The surface this binder covers is built around one target helix, where exposed leucines, an alanine and a phenylalanine form a greasy strip with an arginine at one end and an aspartate at the other. A neighbouring strand offers aromatic side chains and backbone groups for hydrogen bonding. The target is a TnsA-like heteromeric transposase endonuclease subunit from Mycobacterium, or possibly one domain of it.

Target sequence: MSLEPAVDLSTATIAYRPAVGEERSVSAEKVSPAALFDAAPWRTFRWYFGQRHYSGTYWSATQNDHVIYESRLELANLLLADFDPGVLRIVAQPFVLRVEVDGQVRKHIPDYLLDSAGEPVVVDVVRGGRMTESKVVQLCAWTREVVESLGWSYWW

Starting design, a 92-residue minibinder: QLSYLFKSNSPNSRELMSLFQALVEFVLGEDDDDDGGDGDGDDEEEVEAFVSSFTKRLKSLAASAASISPEDLKAATRDLKRELRDFKRKHQ

The two are predicted to dock like this:
Amino acid sequence: MSLEPAVDLSTATIAYRPAVGEERSVSAEKVSPAALFDAAPWRTFRWYFGQRHYSGTYWSATQNDHVIYESRLELANLLLADFDPGVLRIVAQPFVLRVEVDGQVRKHIPDYLLDSAGEPVVVDVVRGGRMTESKVVQLCAWTREVVESLGWSYWW
Amino acid sequence: QLSYLFKSNSPNSRELMSLFQALVEFVLGEDDDDDGGDGDGDDEEEVEAFVSSFTKRLKSLAASAASISPEDLKAATRDLKRELRDFKRKHQ
Repeated sequence: MSLEPAVDLSTATIAYRPAVGEERSVSAEKVSPAALFDAAPWRTFRWYFGQRHYSGTYWSATQNDHVIYESRLELANLLLADFDPGVLRIVAQPFVLRVEVDGQVRKHIPDYLLDSAGEPVVVDVVRGGRMTESKVVQLCAWTREVVESLGWSYWW
Repeated sequence: QLSYLFKSNSPNSRELMSLFQALVEFVLGEDDDDDGGDGDGDDEEEVEAFVSSFTKRLKSLAASAASISPEDLKAATRDLKRELRDFKRKHQ
């Protein structure tokens, strides 16, 4: 019996919405990072019972286009990424990651994907007070495991 | 992370970096309360518009710093500094 959640990497899939064409879903190990940097944001509409969401758009010089954010903390991270010359691309909500953890399918939409000096970096913007929540820690843990198995970097 | 603005040790580069850091602090400082207890939607729309406009102008000024006169650069930097201070005062 494992005391840690077991991530079955062979089940990992990535679904994304190309700028042109229909939604695509592929095995995570087969996805082209280049395709993900051209993807449309997955979530364009917030729904959350009993909670207010702030959302907006930020004009990014890196992208020469607007990038969405859903909190002030996300906006601050966008500013830092946009002003970092090593960051070449910034995409919000780039894909849905699905994977089996302890035999149950879990899914997650990362907040951002960065092209940092040619390396994909998946970013989840997590408020510090939430770092102690067991569900948030577990989500970040299995997300990191999948992302790093692809040879990419994960920030949370 | 800010190597774009940190690339030079000139006084103008440092002042532009200081403005950027002040903007980031403003964005984070306004989100200091609980998420549902403050501000109205008009405040967020004003912040969104200001941040987008301000960063475009800051980046444009940084990109043109070598090609405009030092006096024009200094005046433009001073104008941005005043705008941020005025906006912060209005929203604090």

Structures and outcomes alike are computed rather than measured, with each effect judged by comparing predicted interfaces. Each variant is made from, and compared with, the best design so far, called the reference. Changes always refer to the binder, which initially meets the target mainly through its first two helices.

## Variant 1: Q1→Y/G36→D/E48→Q

Consider Q1→Y/G36→D/E48→Q. Predicted affinity falls far below that of the reference, and the model cannot place the binder reliably. In the reference, Q1 grazes the target, G36 sits in a loop without lasting contact, and E48, on helix 2, lies against target G56 and hydrogen bonds to T57. Removing the charge at 48 may weaken those bonds, but the three changes cannot be separated.

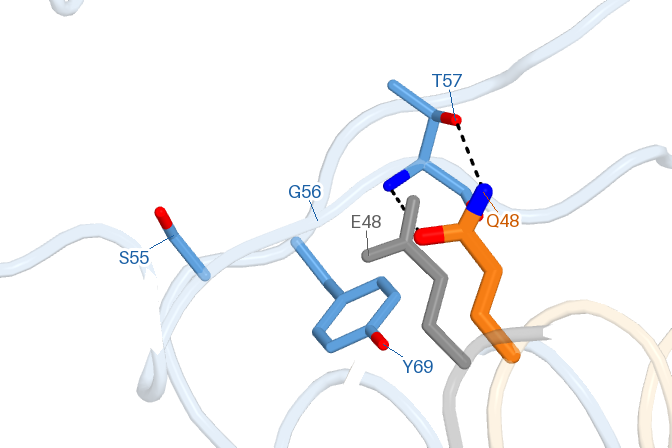
E48→Q beside target S55, G56, T57 and Y69, with the old side chain gray, the new one orange and the target's residues blue. Dashes in these pictures mark polar contacts in a single prediction; the text counts only contacts that most of the models share.

## Variant 2: L28→V

According to the prediction, L28→V binds about as well as the reference. L28, on helix 1, rests against target L73 and A76, while the shorter valine only brushes A76. That contact seems to contribute little, and the reference stays.

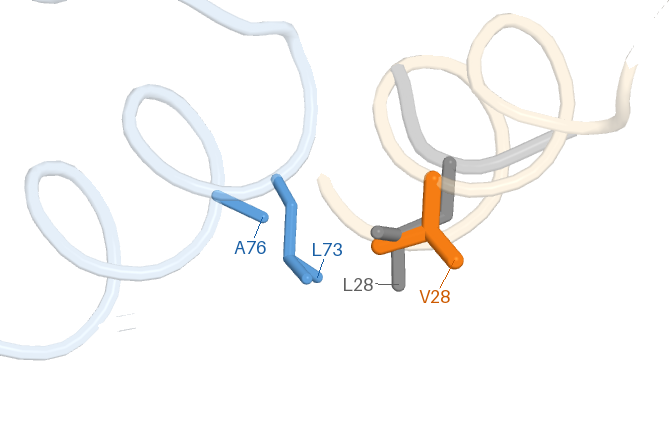
L28→V with target L73 and A76.

## Variant 3: E48→F

The outcome of E48→F is a predicted loss of binding, with no dependable placement on the target. This time position 48 changes alone. A phenyl ring cannot reproduce glutamate's hydrogen bonds to target T57, which suggests that this spot prefers a polar partner to hydrophobic bulk.

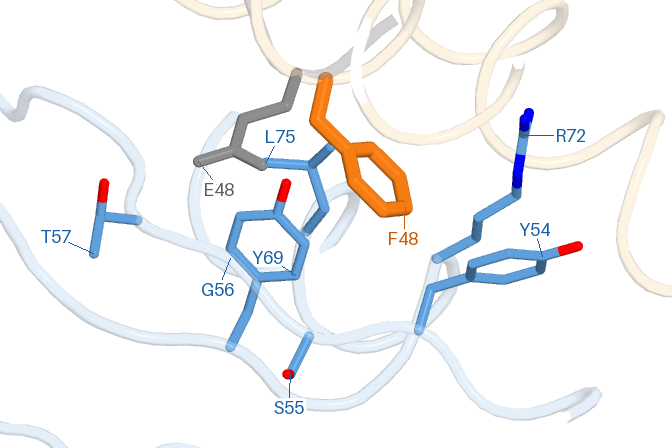
E48→F near target G56, T57 and Y69.

## Variant 4: E44→D

Against the target, E44→D is expected to perform worse than the reference. E44, on helix 2, touches target Y54 and forms a salt bridge with R72. Aspartate keeps the charge but is one carbon shorter, so reach may be the problem, although the modelled complex is too uncertain to confirm it.

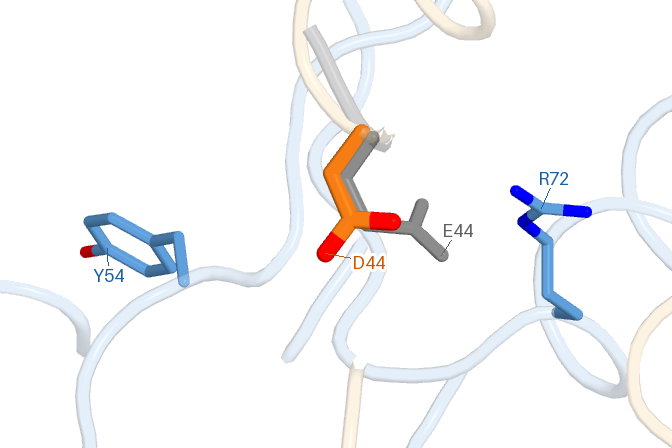
E44→D with target Y54 and R72.

## Variant 5: Y4→L/L23→R

With Y4→L/L23→R, predicted affinity drops sharply and the binder's position becomes uncertain. Y4, in the N-terminal loop, only skims target F83 in the reference, while L23 on helix 1 lies against L79. Putting a charge on that greasy strip is probably costly, though losing the tyrosine could matter too.

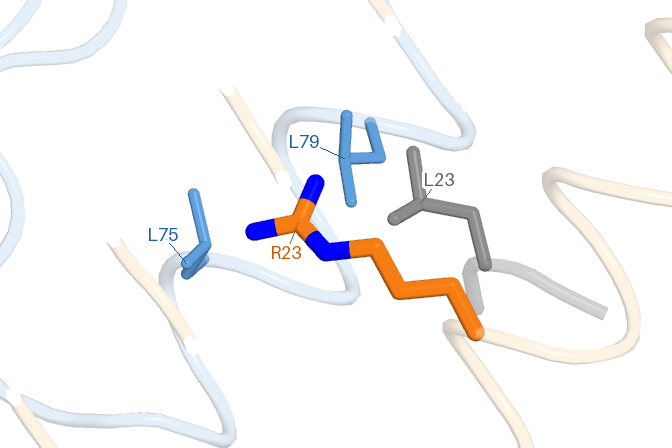
L23→R with target L75 and L79.

## Variant 6: Q1→N/G39→A/E48→D

The model has Q1→N/G39→A/E48→D binding worse than the reference, and finds no convincing arrangement for it. Q1 and G39 are loop residues with little or no target contact. Suspicion therefore falls on D48, which may be too short to reach target T57, but its effect is not isolated.

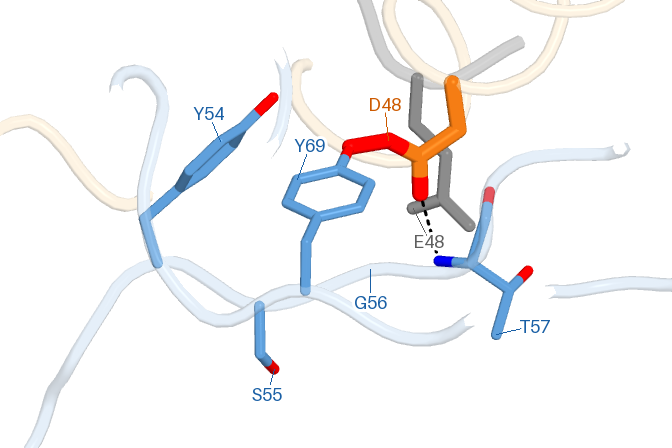
E48→D near target G56, T57 and Y69.

## Variant 7: L5→V/K59→P

The computed outcome of L5→V/K59→P is a large loss of binding, with no trustworthy complex. L5, in the N-terminal loop, has no regular target partner. K59, on helix 2, touches target A61 and F83 and holds D82 by both a salt bridge and a hydrogen bond to its backbone. Proline can form neither and tends to break helices, making it the likelier cause.

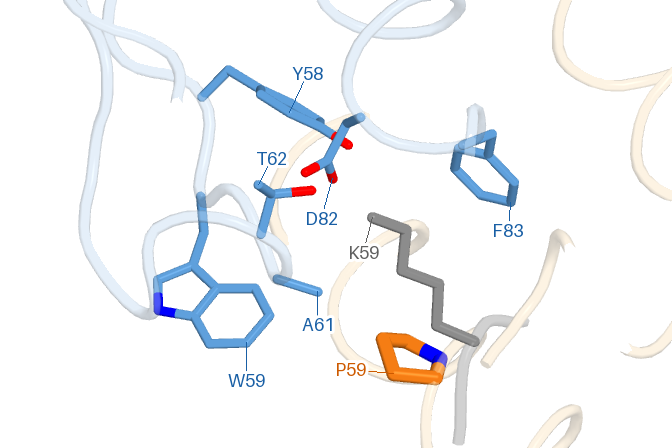
K59→P, laid onto the earlier design's pose, with target A61, D82 and F83.

## Variant 8: V27→T

V27→T performs far worse than the reference in the prediction, and its placement is unreliable. V27, on helix 1, nestles among target R72, L75 and A76, with its backbone hydrogen bonded to R72. Threonine has nearly the same shape but swaps a methyl for a hydroxyl. The likely lesson is that this site penalizes a polar group even when the size fits.

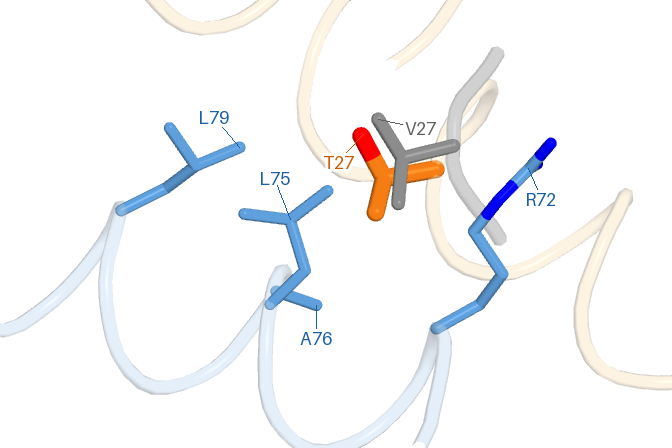
V27→T among target R72, L75, A76 and L79.

## Variant 9: F20→Y/E48→P

Now take F20→Y/E48→P. Modelled affinity is greatly lowered, and no clear binding position emerges. F20, on helix 1, covers target L79, L80 and F83, where tyrosine would add a hydroxyl to a nonpolar patch. Proline at 48 gives up the bonds to T57 and may distort helix 2. Either change could be responsible.

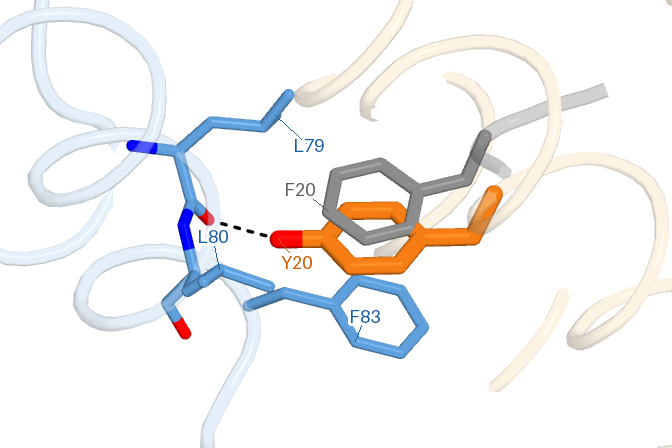
F20→Y with target L79, L80 and F83.

## Variant 10: V51→G

According to the prediction, V51→G binds better than the reference. V51, on helix 2, sits against target Y58 and L75, whereas glycine makes only glancing contact with Y58 and L79.

The whole binder shifts. Its M17 reaches target F83, V24 reaches L80, and E44 hydrogen bonds to Y69, while V27 loses its side-chain contact with R72 and E48 lets go of T57's hydrogen-bonding groups. Those bonds are evidently dispensable in this arrangement. Glycine usually destabilizes a helix, but removing the valine may let the helices settle into a better fit. This variant becomes the reference.

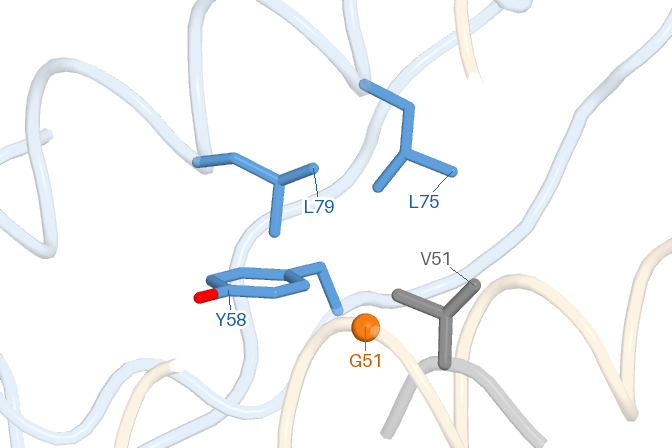
V51→G with target Y58, L75 and L79.

## Variant 11: S13→N/A62→N

The outcome of S13→N/A62→N is a predicted gain in binding. Loop position 13 makes no lasting target contact with either side chain. On helix 2, however, N62 reaches target F83, which alanine did not. Extra coverage of that ring is a plausible explanation, though neither change is tested alone. Both are carried forward.

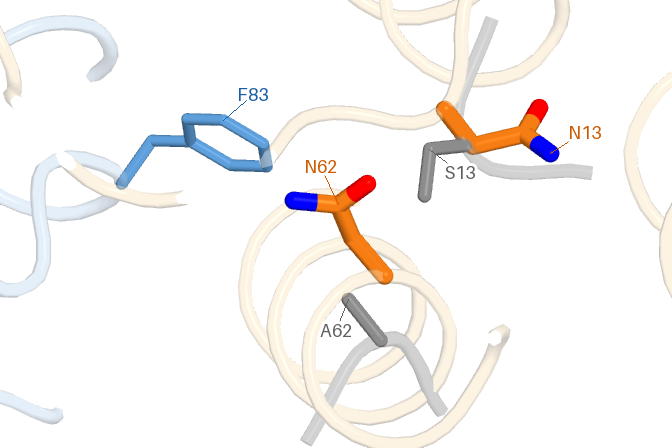
A62→N and S13→N, with target F83.

## Variant 12: K7→L

Against the target, K7→L is modelled as on a par with the reference. K7, in the N-terminal loop, has no stable partner. Leucine just brushes target D84, and the binder's L5 comes to rest on W155. These additions bring no clear benefit, so the lysine stays.

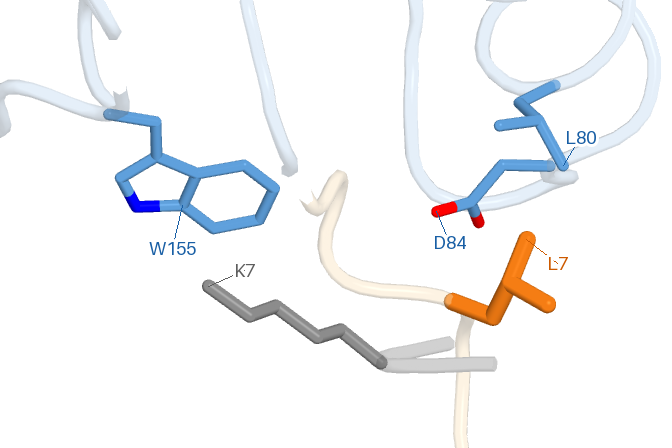
K7→L near target L80, D84 and W155.

## Variant 13: S8→H/E48→Y

Consider S8→H/E48→Y. Expected affinity is much lower, and the model cannot settle on a complex. In the current reference, loop residue S8 hydrogen bonds to target D84, while E48 lies along T57, Y58 and Y69 and bonds to the backbone of W59. Both changes put rings where polar contacts were, and either could crowd the interface.

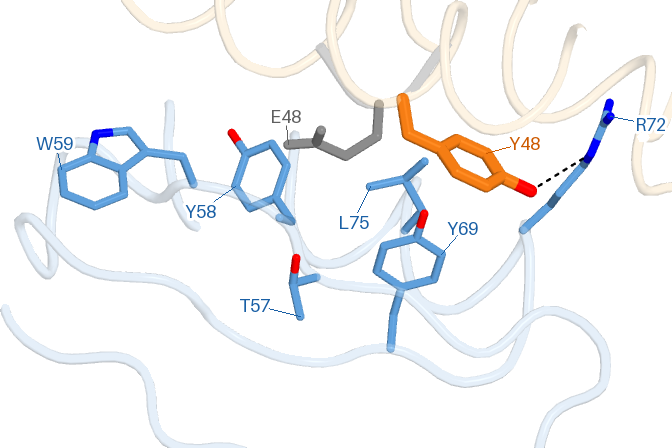
E48→Y near target T57, Y58, W59 and Y69.

## Variant 14: F20→V

The prediction is that F20→V binds better than the reference. Valine keeps the contacts with target L80 and F83 but gives up L79, and the binder shifts again. Its F6 now meets L80 and D84, and L16 meets F83, while L2 leaves L80 and V27 leaves A76 and L79.

A smaller hydrophobic residue at 20 seems to make room for neighbours to share the patch. That reading also fits the earlier loss with the bulkier tyrosine, although a proline accompanied it. V20 joins the reference.

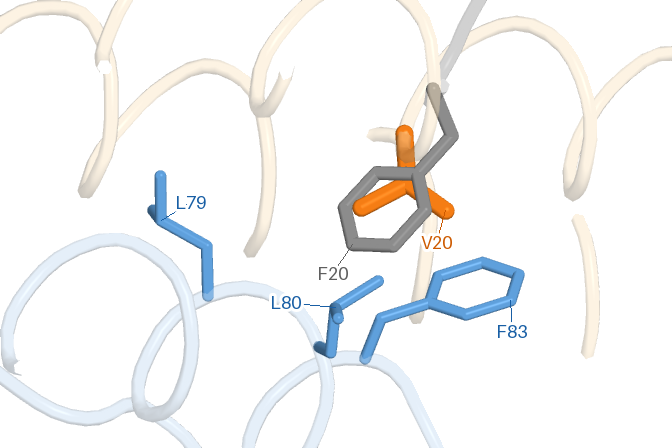
F20→V with target L79, L80 and F83.

## Variant 15: V24→A

The computed outcome of V24→A is no real change in binding. V24, on helix 1, touches target A76, L79 and L80, and alanine keeps all but L79. The binder's L28 also leaves A76, but L2 picks up A76 and L80, and Q1 reaches M131. These gains and losses may cancel, and valine is retained.

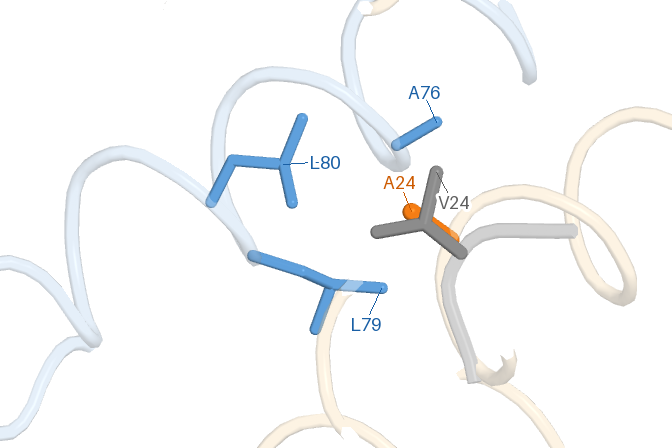
V24→A with target A76, L79 and L80.

## Variant 16: L5→K/K7→R/E45→R

L5→K/K7→R/E45→R is predicted to outperform the reference. L5 and K7 only graze target W155. Afterwards, K5 lies against that ring, while R7 forms a salt bridge with E119 and hydrogen bonds to the side chain and backbone of S116. Position 45, on helix 2, has no steady contact before or after.

Elsewhere, the binder's Q1 gains target M131 and L2 gains A76, while S8 loses D84, S10 loses P85 and M17 loses F83. Arginine's branched, charged tip suits this polar patch and offers bonds that leucine at 7 could not, but the credit cannot be assigned to it alone. All three changes are kept.

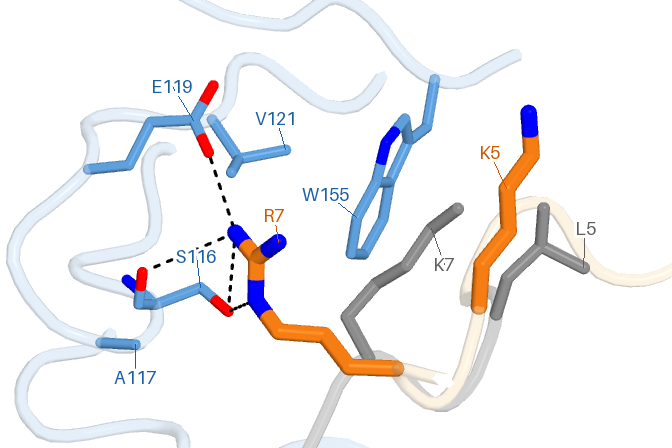
K7→R and L5→K with target S116, E119 and W155.

## Variant 17: S52→R

With S52→R, predicted affinity is lowered. S52, on helix 2, touches target Y58 and W59 and hydrogen bonds to the W59 backbone. Arginine still touches both but drops the bond. Further away, the binder's R7 loses its salt bridge with E119, V27 leaves L75 and K56 leaves A61. New contacts with target L79, L80 and D84 apparently do not compensate. The long side chain may be nudging the binder out of position.

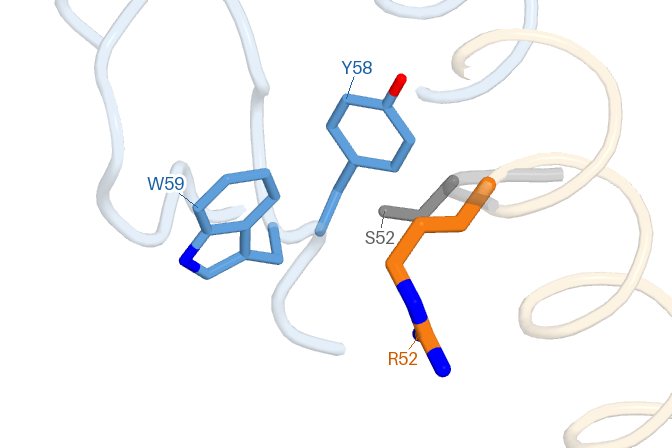
S52→R with target Y58 and W59.

## Variant 18: L28→V/S52→A

According to the model, L28→V/S52→A binds much like the reference, which stays in place. V28 loosens the contact with target L73 and A76, and the binder's V47 gains R72. A52 still touches Y58 and W59 but lacks serine's hydrogen bond. Since alanine and arginine both lose that bond, bulk or charge is the likelier reason for arginine's result.

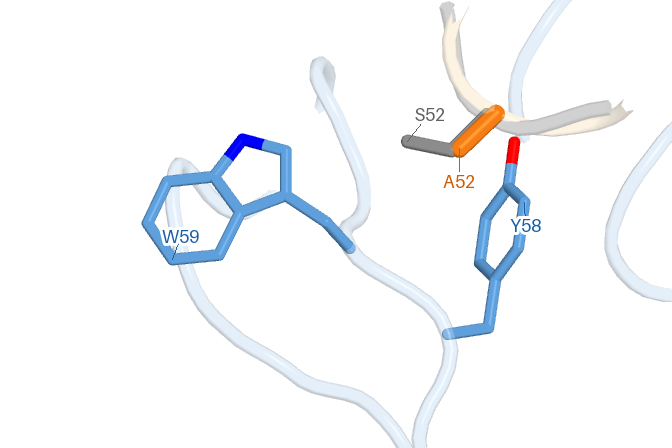
S52→A with target Y58 and W59.

## The resulting design

The best design overall is variant 16, which carries L5→K/K7→R/S13→N/F20→V/E45→R/V51→G/A62→N. It is predicted to bind far better than the starting design, and its interface is modelled with confidence.

Final sequence: QLSYKFRSNSPNNRELMSLVQALVEFVLGEDDDDDGGDGDGDDEREVEAFGSSFTKRLKSLNASAASISPEDLKAATRDLKRELRDFKRKHQ

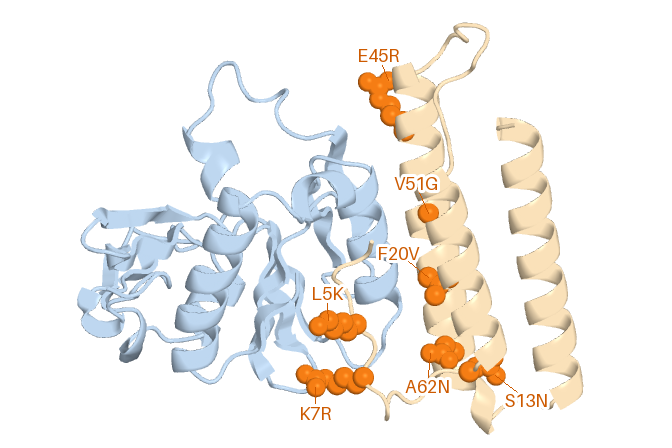
The whole final complex, with the target pale blue, the binder pale orange and side chains that differ from the start as orange spheres.

## What this target wants

The predictions favor nonpolar side chains of moderate size along the target's L75, A76, L79, L80 and F83. The binder supplies L16, V20, L23, V24 and V27 from helix 1, while T55, L58, K59 and N62 on helix 2 gather around F83. More bulk is not always useful: valine beats phenylalanine at 20, and glycine beats valine at 51. Positions 24 and 28 tolerate trimming, and 52 does best with something small.

Around that strip, the predictions favor polar side chains long enough to reach their partners. Binder E44 pairs with target R72, E44 and E48 bond to Y69, K59 bonds to the backbone of D82, and R7 engages S116 and E119. The N-terminal loop broadens the interface, with S3 and Y4 bonding to target N77, Y4 lying among L80, V87, L114 and W155, and F6 covering L80 and F83.

The changes to avoid, on these predictions, are a hydroxyl at 27, a shorter acid at 44, phenylalanine at 48 and arginine at 52. Variants with a charge at 23, proline in helix 2 or any other replacement tried for E48 also fare poorly, though that evidence comes from combined changes.